# Tuning a helical minibinder against an archaeal PadR protein

The starting design is a 72-residue minibinder with four helices. Its target is a PadR N-terminal domain-containing transcription regulator from a Candidatus Bathyarchaeota archaeon.

Target sequence: MANPITYQHEQYAPENPKKIQGQIIRGLRYFLVLHILKLQPMHGYKIITVIRKNFGIYLGPSSIYPLLRDLERWNYLESEWRTEDFHPKRVFKLTTQGQNLLRFIENSVGHMITGLRINGKTNQD

Starting binder: GKYEEMERKRDAIFAETTDPDETLRRGEELVFEFKDDFSLLQLVAFFQDFLMQKVKRMAARGQDVQAFALAN

This is the structural model for those sequences.
């Protein structure tokens, strides 16, 4: 819960760095999962570790598994149980529709970045 | 502050629109409205809410995800 005194006096206070970091991580979570699964099918824990290793971003089980469930329910992922070292693991992969969603996200973000850079100052000095 | 203002405007767009493509278009306009207030990375991450809202609304309508292959 936020500090009540801080909210009473903070209408002009800048955002703190931890809050900014959380905003970025929360926003990118779907993209990161789809992007990683484009490389190869993976079980949930592998997705967590690959995202951390490649992007320095930790999305733990409480964040990842609801997201995987939603993407599968929406038919962007499919999964199957496979035995690995005598332990069943649920392996996720992109469907064709999931690949299309990822391409759409990439194109939409690319378009927005181009627009933002044209309308923002770019220091080429 | 400014981020909460942007979130409130996002929530208003979600409440005011039902067409997933109109919602996404309004999201692009909102991000550009705040282009000088936040870093590129914050804006890109924030924009994902609009992309995923389109996804959620199509799922609620029982629509297949192939709509992202359409020219919308």
């Amino acid at each position: 819960m936020a500090n009540p005194i801080t909210y009473q006096h903070e209408q002009y206070a800048p955002e703190n760095p931890k809050k900014i970091q959380g905003q970025i991580i929360r926003g990118l979570r779907y993209f990161l999962v789809l992007h990683i699964l484009k490389l190869q099918p993976m079980h949930g824990y592998k997705i967590i570790t690959v995202i951390r290793k490649n992007f320095g971003i930790y999305l733990g089980p409480s964040s990842i598994y609801p997201l995987l469930r939603d993407l599968e329910r929406w038919n962007y992922l499919e999964s199957e149980w496979r035995t690995e070292d005598f332990h069943p693991k649920r392996v996720f992969k992109l469907t064709t529709q999931g690949q299309n969603l990822l391409r759409f996200i990439e194109n939409s973000v690319g378009h927005m970045i181009t627009g933002l850079r044209i309308n923002g100052k770019t220091n080429q000095d | 502050g400014k981020y909460e203002e942007m979130e409130r405007k996002r929530d208003a767009i979600f409440a005011e629109t039902t067409d997933p493509d109109e919602t996404l278009r309004r999201g692009e306009e909102l991000v550009f409205e705040f282009k000088d207030d936040f870093s590129l990375l914050q804006l890109v991450a924030f924009f994902q809410d609009f992309l995923m809202q389109k996804v959620k609304r199509m799922a609620a309508r029982g629509q297949d995800v192939q709509a992202f292959a359409l020219a919308n």

The binder's third helix lies across a largely hydrophobic target surface, between the stretches Ile20 to Tyr30 and Leu101 to Leu116. Helix 2 covers target Met112 and Leu116, helix 4 reaches toward target Gln97 and Phe104, and helix 1 meets target Gln23.

All structures and outcomes here are computed, and none is confirmed by experiment. Every mutation is in the binder, and each mutant is compared with the baseline, the best design so far.

## 1. Ala45Glu

Ala45, in helix 3, nestles against target Ile24, Gly27 and Leu28. The predicted binding outlook for Ala45Glu is strongly negative, and we keep the baseline. The mutant cannot be placed reliably on the target, probably because this tight, nonpolar spot accommodates neither bulk nor charge.

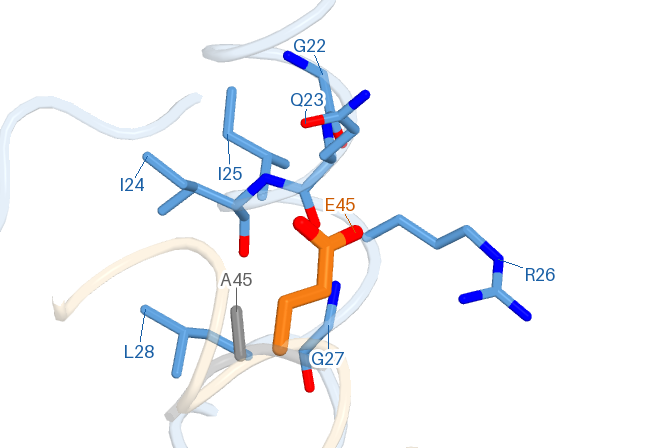
Ala45Glu, overlaid on the earlier pose near target Ile24, Gly27 and Leu28, with the old side chain gray, the new one orange and target residues blue. Each close-up shows one of several predicted models, with close polar atoms joined by dashes; the text follows the consensus of the predictions, so the two can differ.

## 2. Ala69Ile

Ala69, in helix 4, only grazes target Asn100 and Arg103. Variant Ala69Ile shows a predicted gain in affinity and becomes the baseline. Isoleucine reaches target Tyr76, Asn100, Leu101 and Phe104, apparently covering hydrophobic surface that alanine leaves open. Binder Leu70 and Asn72 also join the interface, while helix 3 trades some packing for a salt bridge from Asp49 to target Arg29.

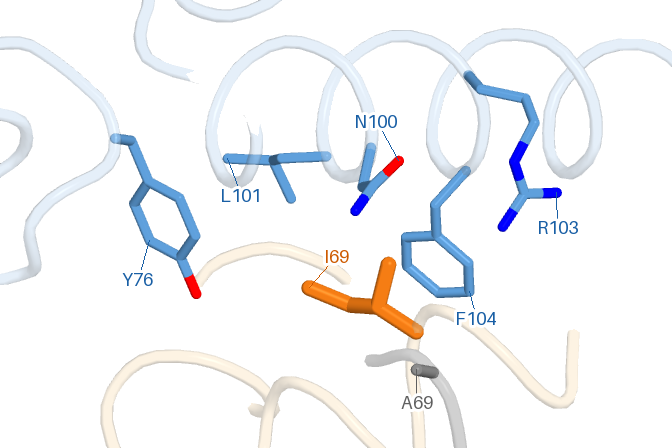
Ala69Ile with target Tyr76, Asn100, Leu101 and Phe104.

## 3. Leu70Ala

Next door, Leu70 rests against target Asn100. With Leu70Ala in place, the target is predicted to be engaged less well, so the baseline stays. Alanine makes no lasting contact, and packing reshuffles along helices 2 and 3. Leucine's reach probably helps seat helix 4.

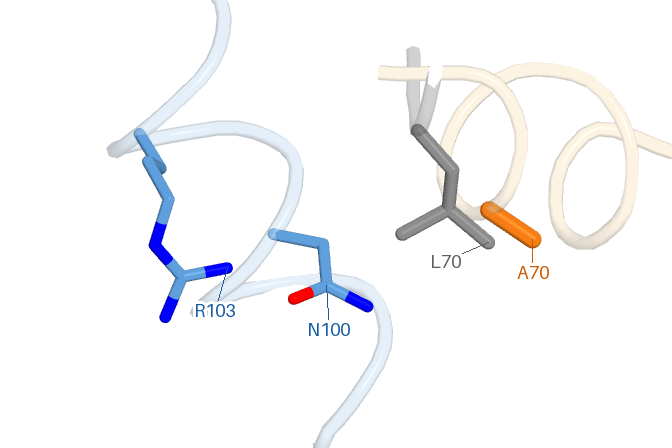
Leu70Ala near target Asn100 and Arg103.

## 4. Tyr3His and Asp36Gln

Tyr3, in helix 1, leans on target Gln23, and Asp36, in helix 2, brushes target Lys121. The Tyr3His/Asp36Gln form performs far worse than the baseline in the prediction and is dropped. Histidine still meets Gln23, while glutamine has no stable partner. Losing an acid near a lysine might matter, but these small changes explain little, and neither mutation is isolated.

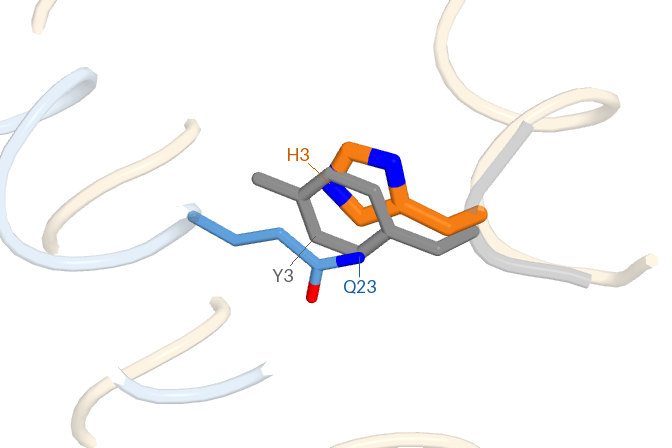
Tyr3His beside target Gln23.

## 5. Phe32Gln and Asp37His

In this baseline, neither Phe32 nor Asp37, both in helix 2, holds a consistent target contact. The computed outlook for Phe32Gln with Asp37His is positive, and both carry forward. Gln32 just skims target Leu116, and His37 stays out of contact. The contacts do not explain the gain, and we cannot credit either mutation alone.

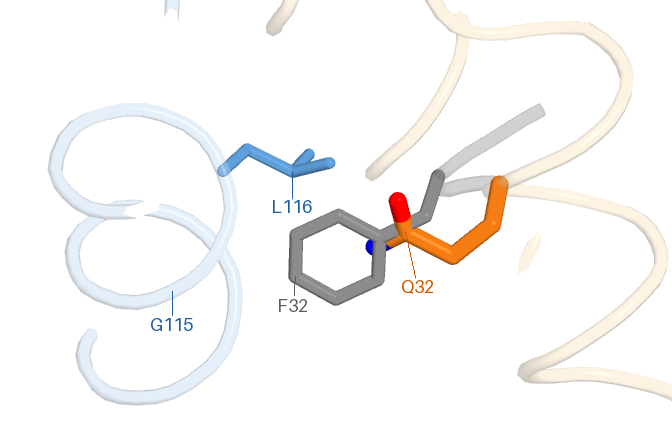
Phe32Gln near target Gly115 and Leu116.

## 6. Leu40Phe and Phe47Leu

In helix 3, Leu40 lies against target Ile113, Leu116 and Arg117, and Phe47 against target Met112. Variant Leu40Phe/Phe47Leu suffers a large predicted loss in affinity and is set aside. Phe40 lets go of Ile113, while Leu47 retains Met112. Both remain hydrophobic, so shape is the likely issue, though the pair cannot tell us where.

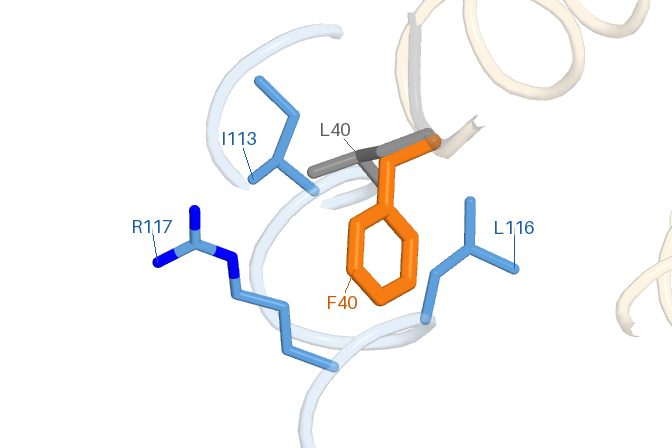
Leu40Phe with target Ile113, Leu116 and Arg117.

## 7. Lys56Arg

Lys56, late in helix 3, lies along target Trp74. With Lys56Arg in place, modelled engagement is poorer, and the baseline holds. Arginine keeps Trp74 and even adds a hydrogen bond to target Tyr30, so the contacts leave the decline unexplained.

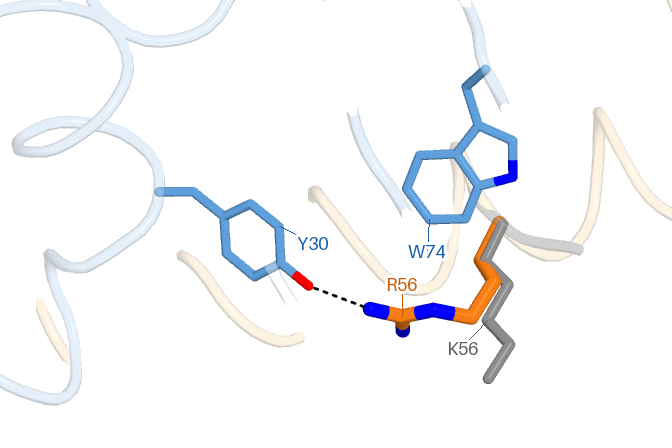
Lys56Arg with target Tyr30 and Trp74.

## 8. Gln48Ile

Gln48, midway along helix 3, sits loosely among target Gly27, Leu28, Ile105, Ser108 and Val109. The Gln48Ile form is predicted to outperform the baseline and replaces it. Isoleucine settles against target Phe31, Ile105 and Val109, a greasy pocket that plausibly prefers hydrocarbon to an amide. Binder Glu28 picks up target His111 and Met112, although the Asp49 salt bridge and some helix 3 packing disappear.

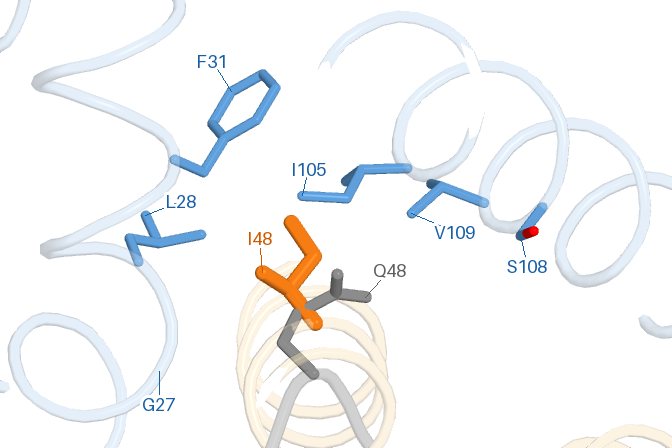
Gln48Ile among target Phe31, Ile105 and Val109.

## 9. Ile48Pro

Ile48 now occupies the pocket of target Phe31, Ile105 and Val109. For Ile48Pro, the predicted outlook is sharply negative, so isoleucine stays. Proline makes only glancing contact with target Gly27, Leu28 and Val109, and binder Glu28 loses its partners. Proline probably underfills the pocket and, lacking a backbone NH, disturbs the helix.

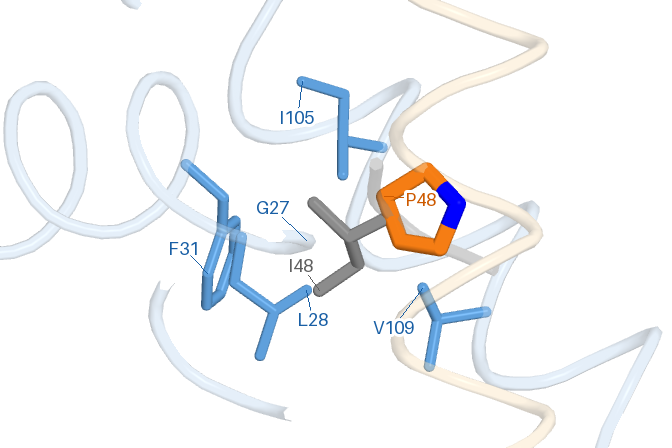
Ile48Pro with target Gly27, Leu28, Phe31, Ile105 and Val109.

## 10. Phe47Pro

In the current baseline, Phe47 spans target Ser108, Val109 and Met112. Variant Phe47Pro shows a steep loss in computed affinity and is discarded. No trustworthy binding mode emerges, presumably because proline both removes a broad contact and strains the main binding helix.

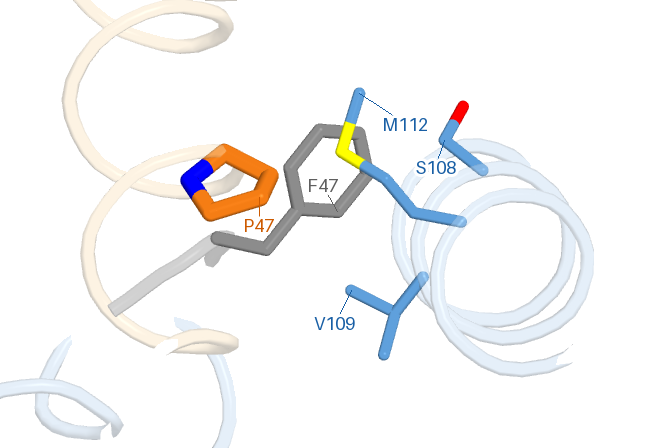
Phe47Pro near target Ser108, Val109 and Met112.

## 11. Val31Leu and Ile69Val

Val31, in helix 2, touches target Met112 and Leu116, while Ile69 touches target Asn100, Leu101 and Phe104. With Val31Leu and Ile69Val in place, predicted engagement is about equal, and the baseline is retained. Leu31 gives up Leu116 and Val69 gives up Leu101. Both sites seem to allow some hydrophobic variation, though opposing effects could cancel.

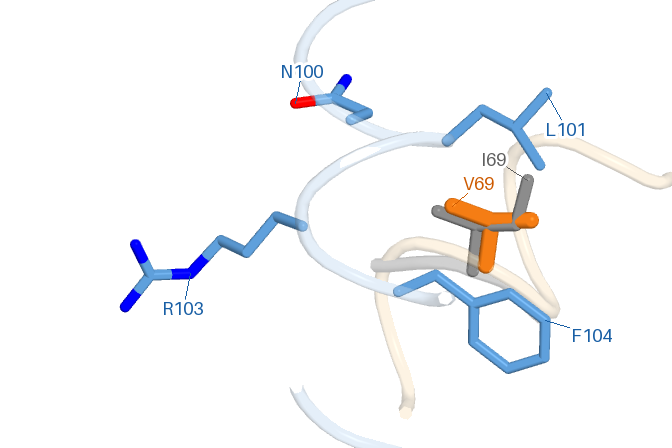
Ile69Val with target Asn100, Leu101 and Phe104.

## 12. Tyr3Trp

Tyr3 still rests on target Gln23. The Tyr3Trp form performs on a par with the baseline in the model and is not adopted. Tryptophan keeps the same partner, so its larger ring apparently finds nothing more to cover.

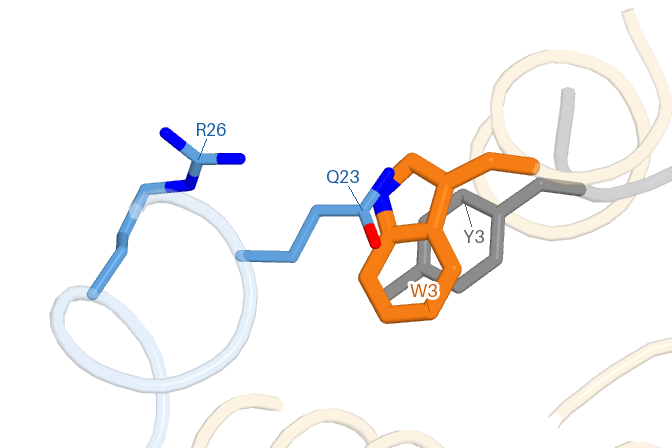
Tyr3Trp near target Gln23 and Arg26.

## 13. Phe47Asp

We return to Phe47, lying over target Ser108, Val109 and Met112. The predicted outlook for Phe47Asp is negative, and phenylalanine stays. Aspartate holds only Met112, and binder Glu28 loses its packing against target His111 and Met112. A short, charged side chain is probably poor cover for this mostly nonpolar patch.

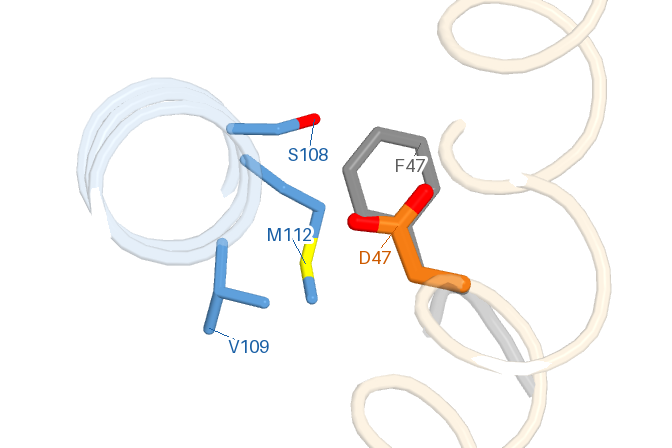
Phe47Asp with target Ser108, Val109 and Met112.

## 14. Gln42Glu

Gln42, early in helix 3, lies against target Ile20 and Ile24 and hydrogen-bonds to target Gln23. Variant Gln42Glu leaves predicted affinity essentially unchanged, and the baseline stands. Glutamate keeps both isoleucines but loses the hydrogen bond, and binder Ala45 slips off target Gly27. The packing may matter more here than the bond.

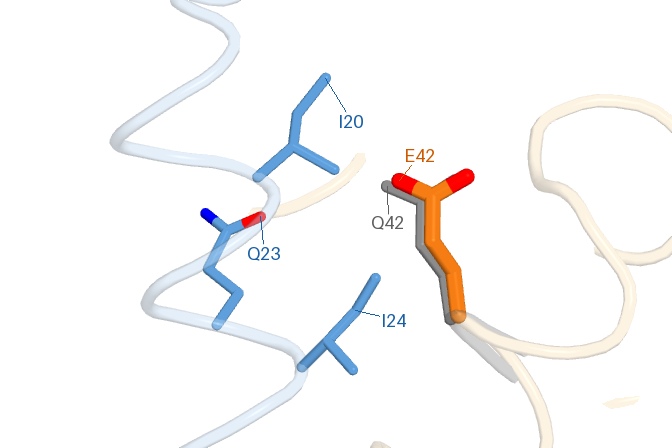
Gln42Glu with target Ile20, Gln23 and Ile24.

## 15. Leu40Phe and Gln66Phe

Leu40 now only brushes target Ile113 and Leu116, and Gln66, in helix 4, meets target Gln97. With Leu40Phe and Gln66Phe in place, the target is predicted to be engaged about as well, and neither is kept. Phe40 contacts Ile113, and both Phe66 and binder Ile69 gain target Tyr76, but binder Val44 and Leu70 lose contacts. Tolerance of Phe40 here points toward Phe47Leu as the culprit in mutant 6, though the baseline and partner mutation differ.

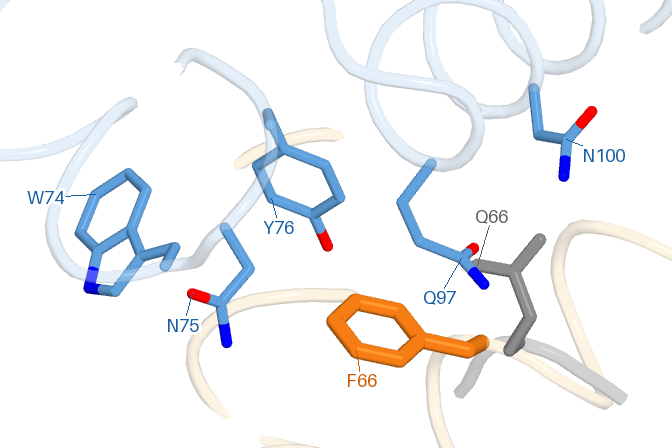
Gln66Phe with target Tyr76 and Gln97.

## 16. Val55Thr

Val55, in helix 3, lightly touches target Tyr76, Leu101 and Phe104. The Val55Thr form roughly matches the baseline in the prediction, so valine remains. Threonine still grazes Tyr76 and Leu101, although a distant hydrogen bond from binder Gln32 to target Asn119 lapses. So loose a site can probably accept a hydroxyl.

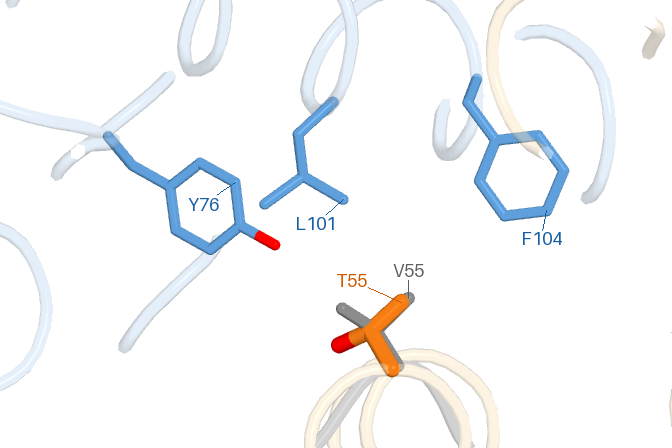
Val55Thr near target Tyr76, Leu101 and Phe104.

## 17. Lys56Arg

Lys56 still lies along target Trp74, now in a baseline containing Ile48. This time the predicted outlook for Lys56Arg is neutral, and lysine is retained. Arginine keeps Trp74 without the Tyr30 bond, while binder Gln32 loses its bond to target Asn119 and Leu70 leaves target Asn100. The effect seems to depend on background, but arginine helps in neither.

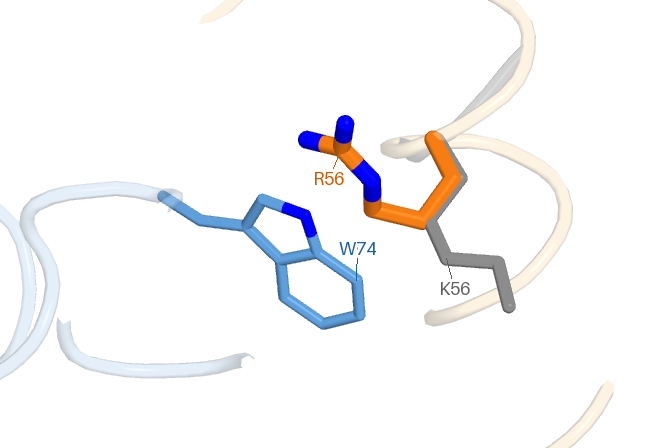
Lys56Arg beside target Trp74.

## The final design and what the target wants

The best design is mutant 8, carrying Phe32Gln, Asp37His, Gln48Ile and Ala69Ile. It is predicted to bind far better than the start, with a confidently modelled interface.

Final binder: GKYEEMERKRDAIFAETTDPDETLRRGEELVQEFKDHFSLLQLVAFFIDFLMQKVKRMAARGQDVQAFILAN

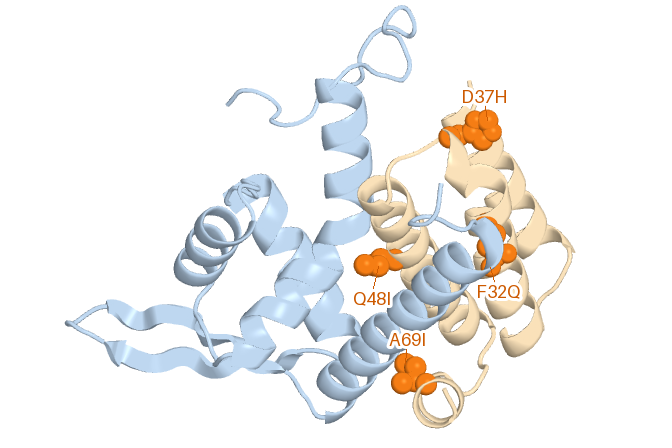
The final complex, with the target pale blue, the binder pale orange and side chains changed from the start as orange spheres.

The predictions favor an unbroken helix 3 with well-fitted nonpolar side chains: small at binder position 45 against target Gly27, phenylalanine at 47 over target Val109 and Met112, and isoleucine at 48 against target Phe31 and Ile105. In helix 4, they favor a branched hydrophobe at 69 against target Phe104, backed by leucine at 70. Gln32 and His37 are supported only as a pair.

Binder positions 3, 42 and 55 accept the conservative single swaps tried, without benefit, and an added hydrogen bond is no guarantee of improvement. The predictions argue against acids at 45 or 47, proline at 47 or 48, and trimming Leu70 to alanine, as well as the pairs Tyr3His/Asp36Gln and Leu40Phe/Phe47Leu.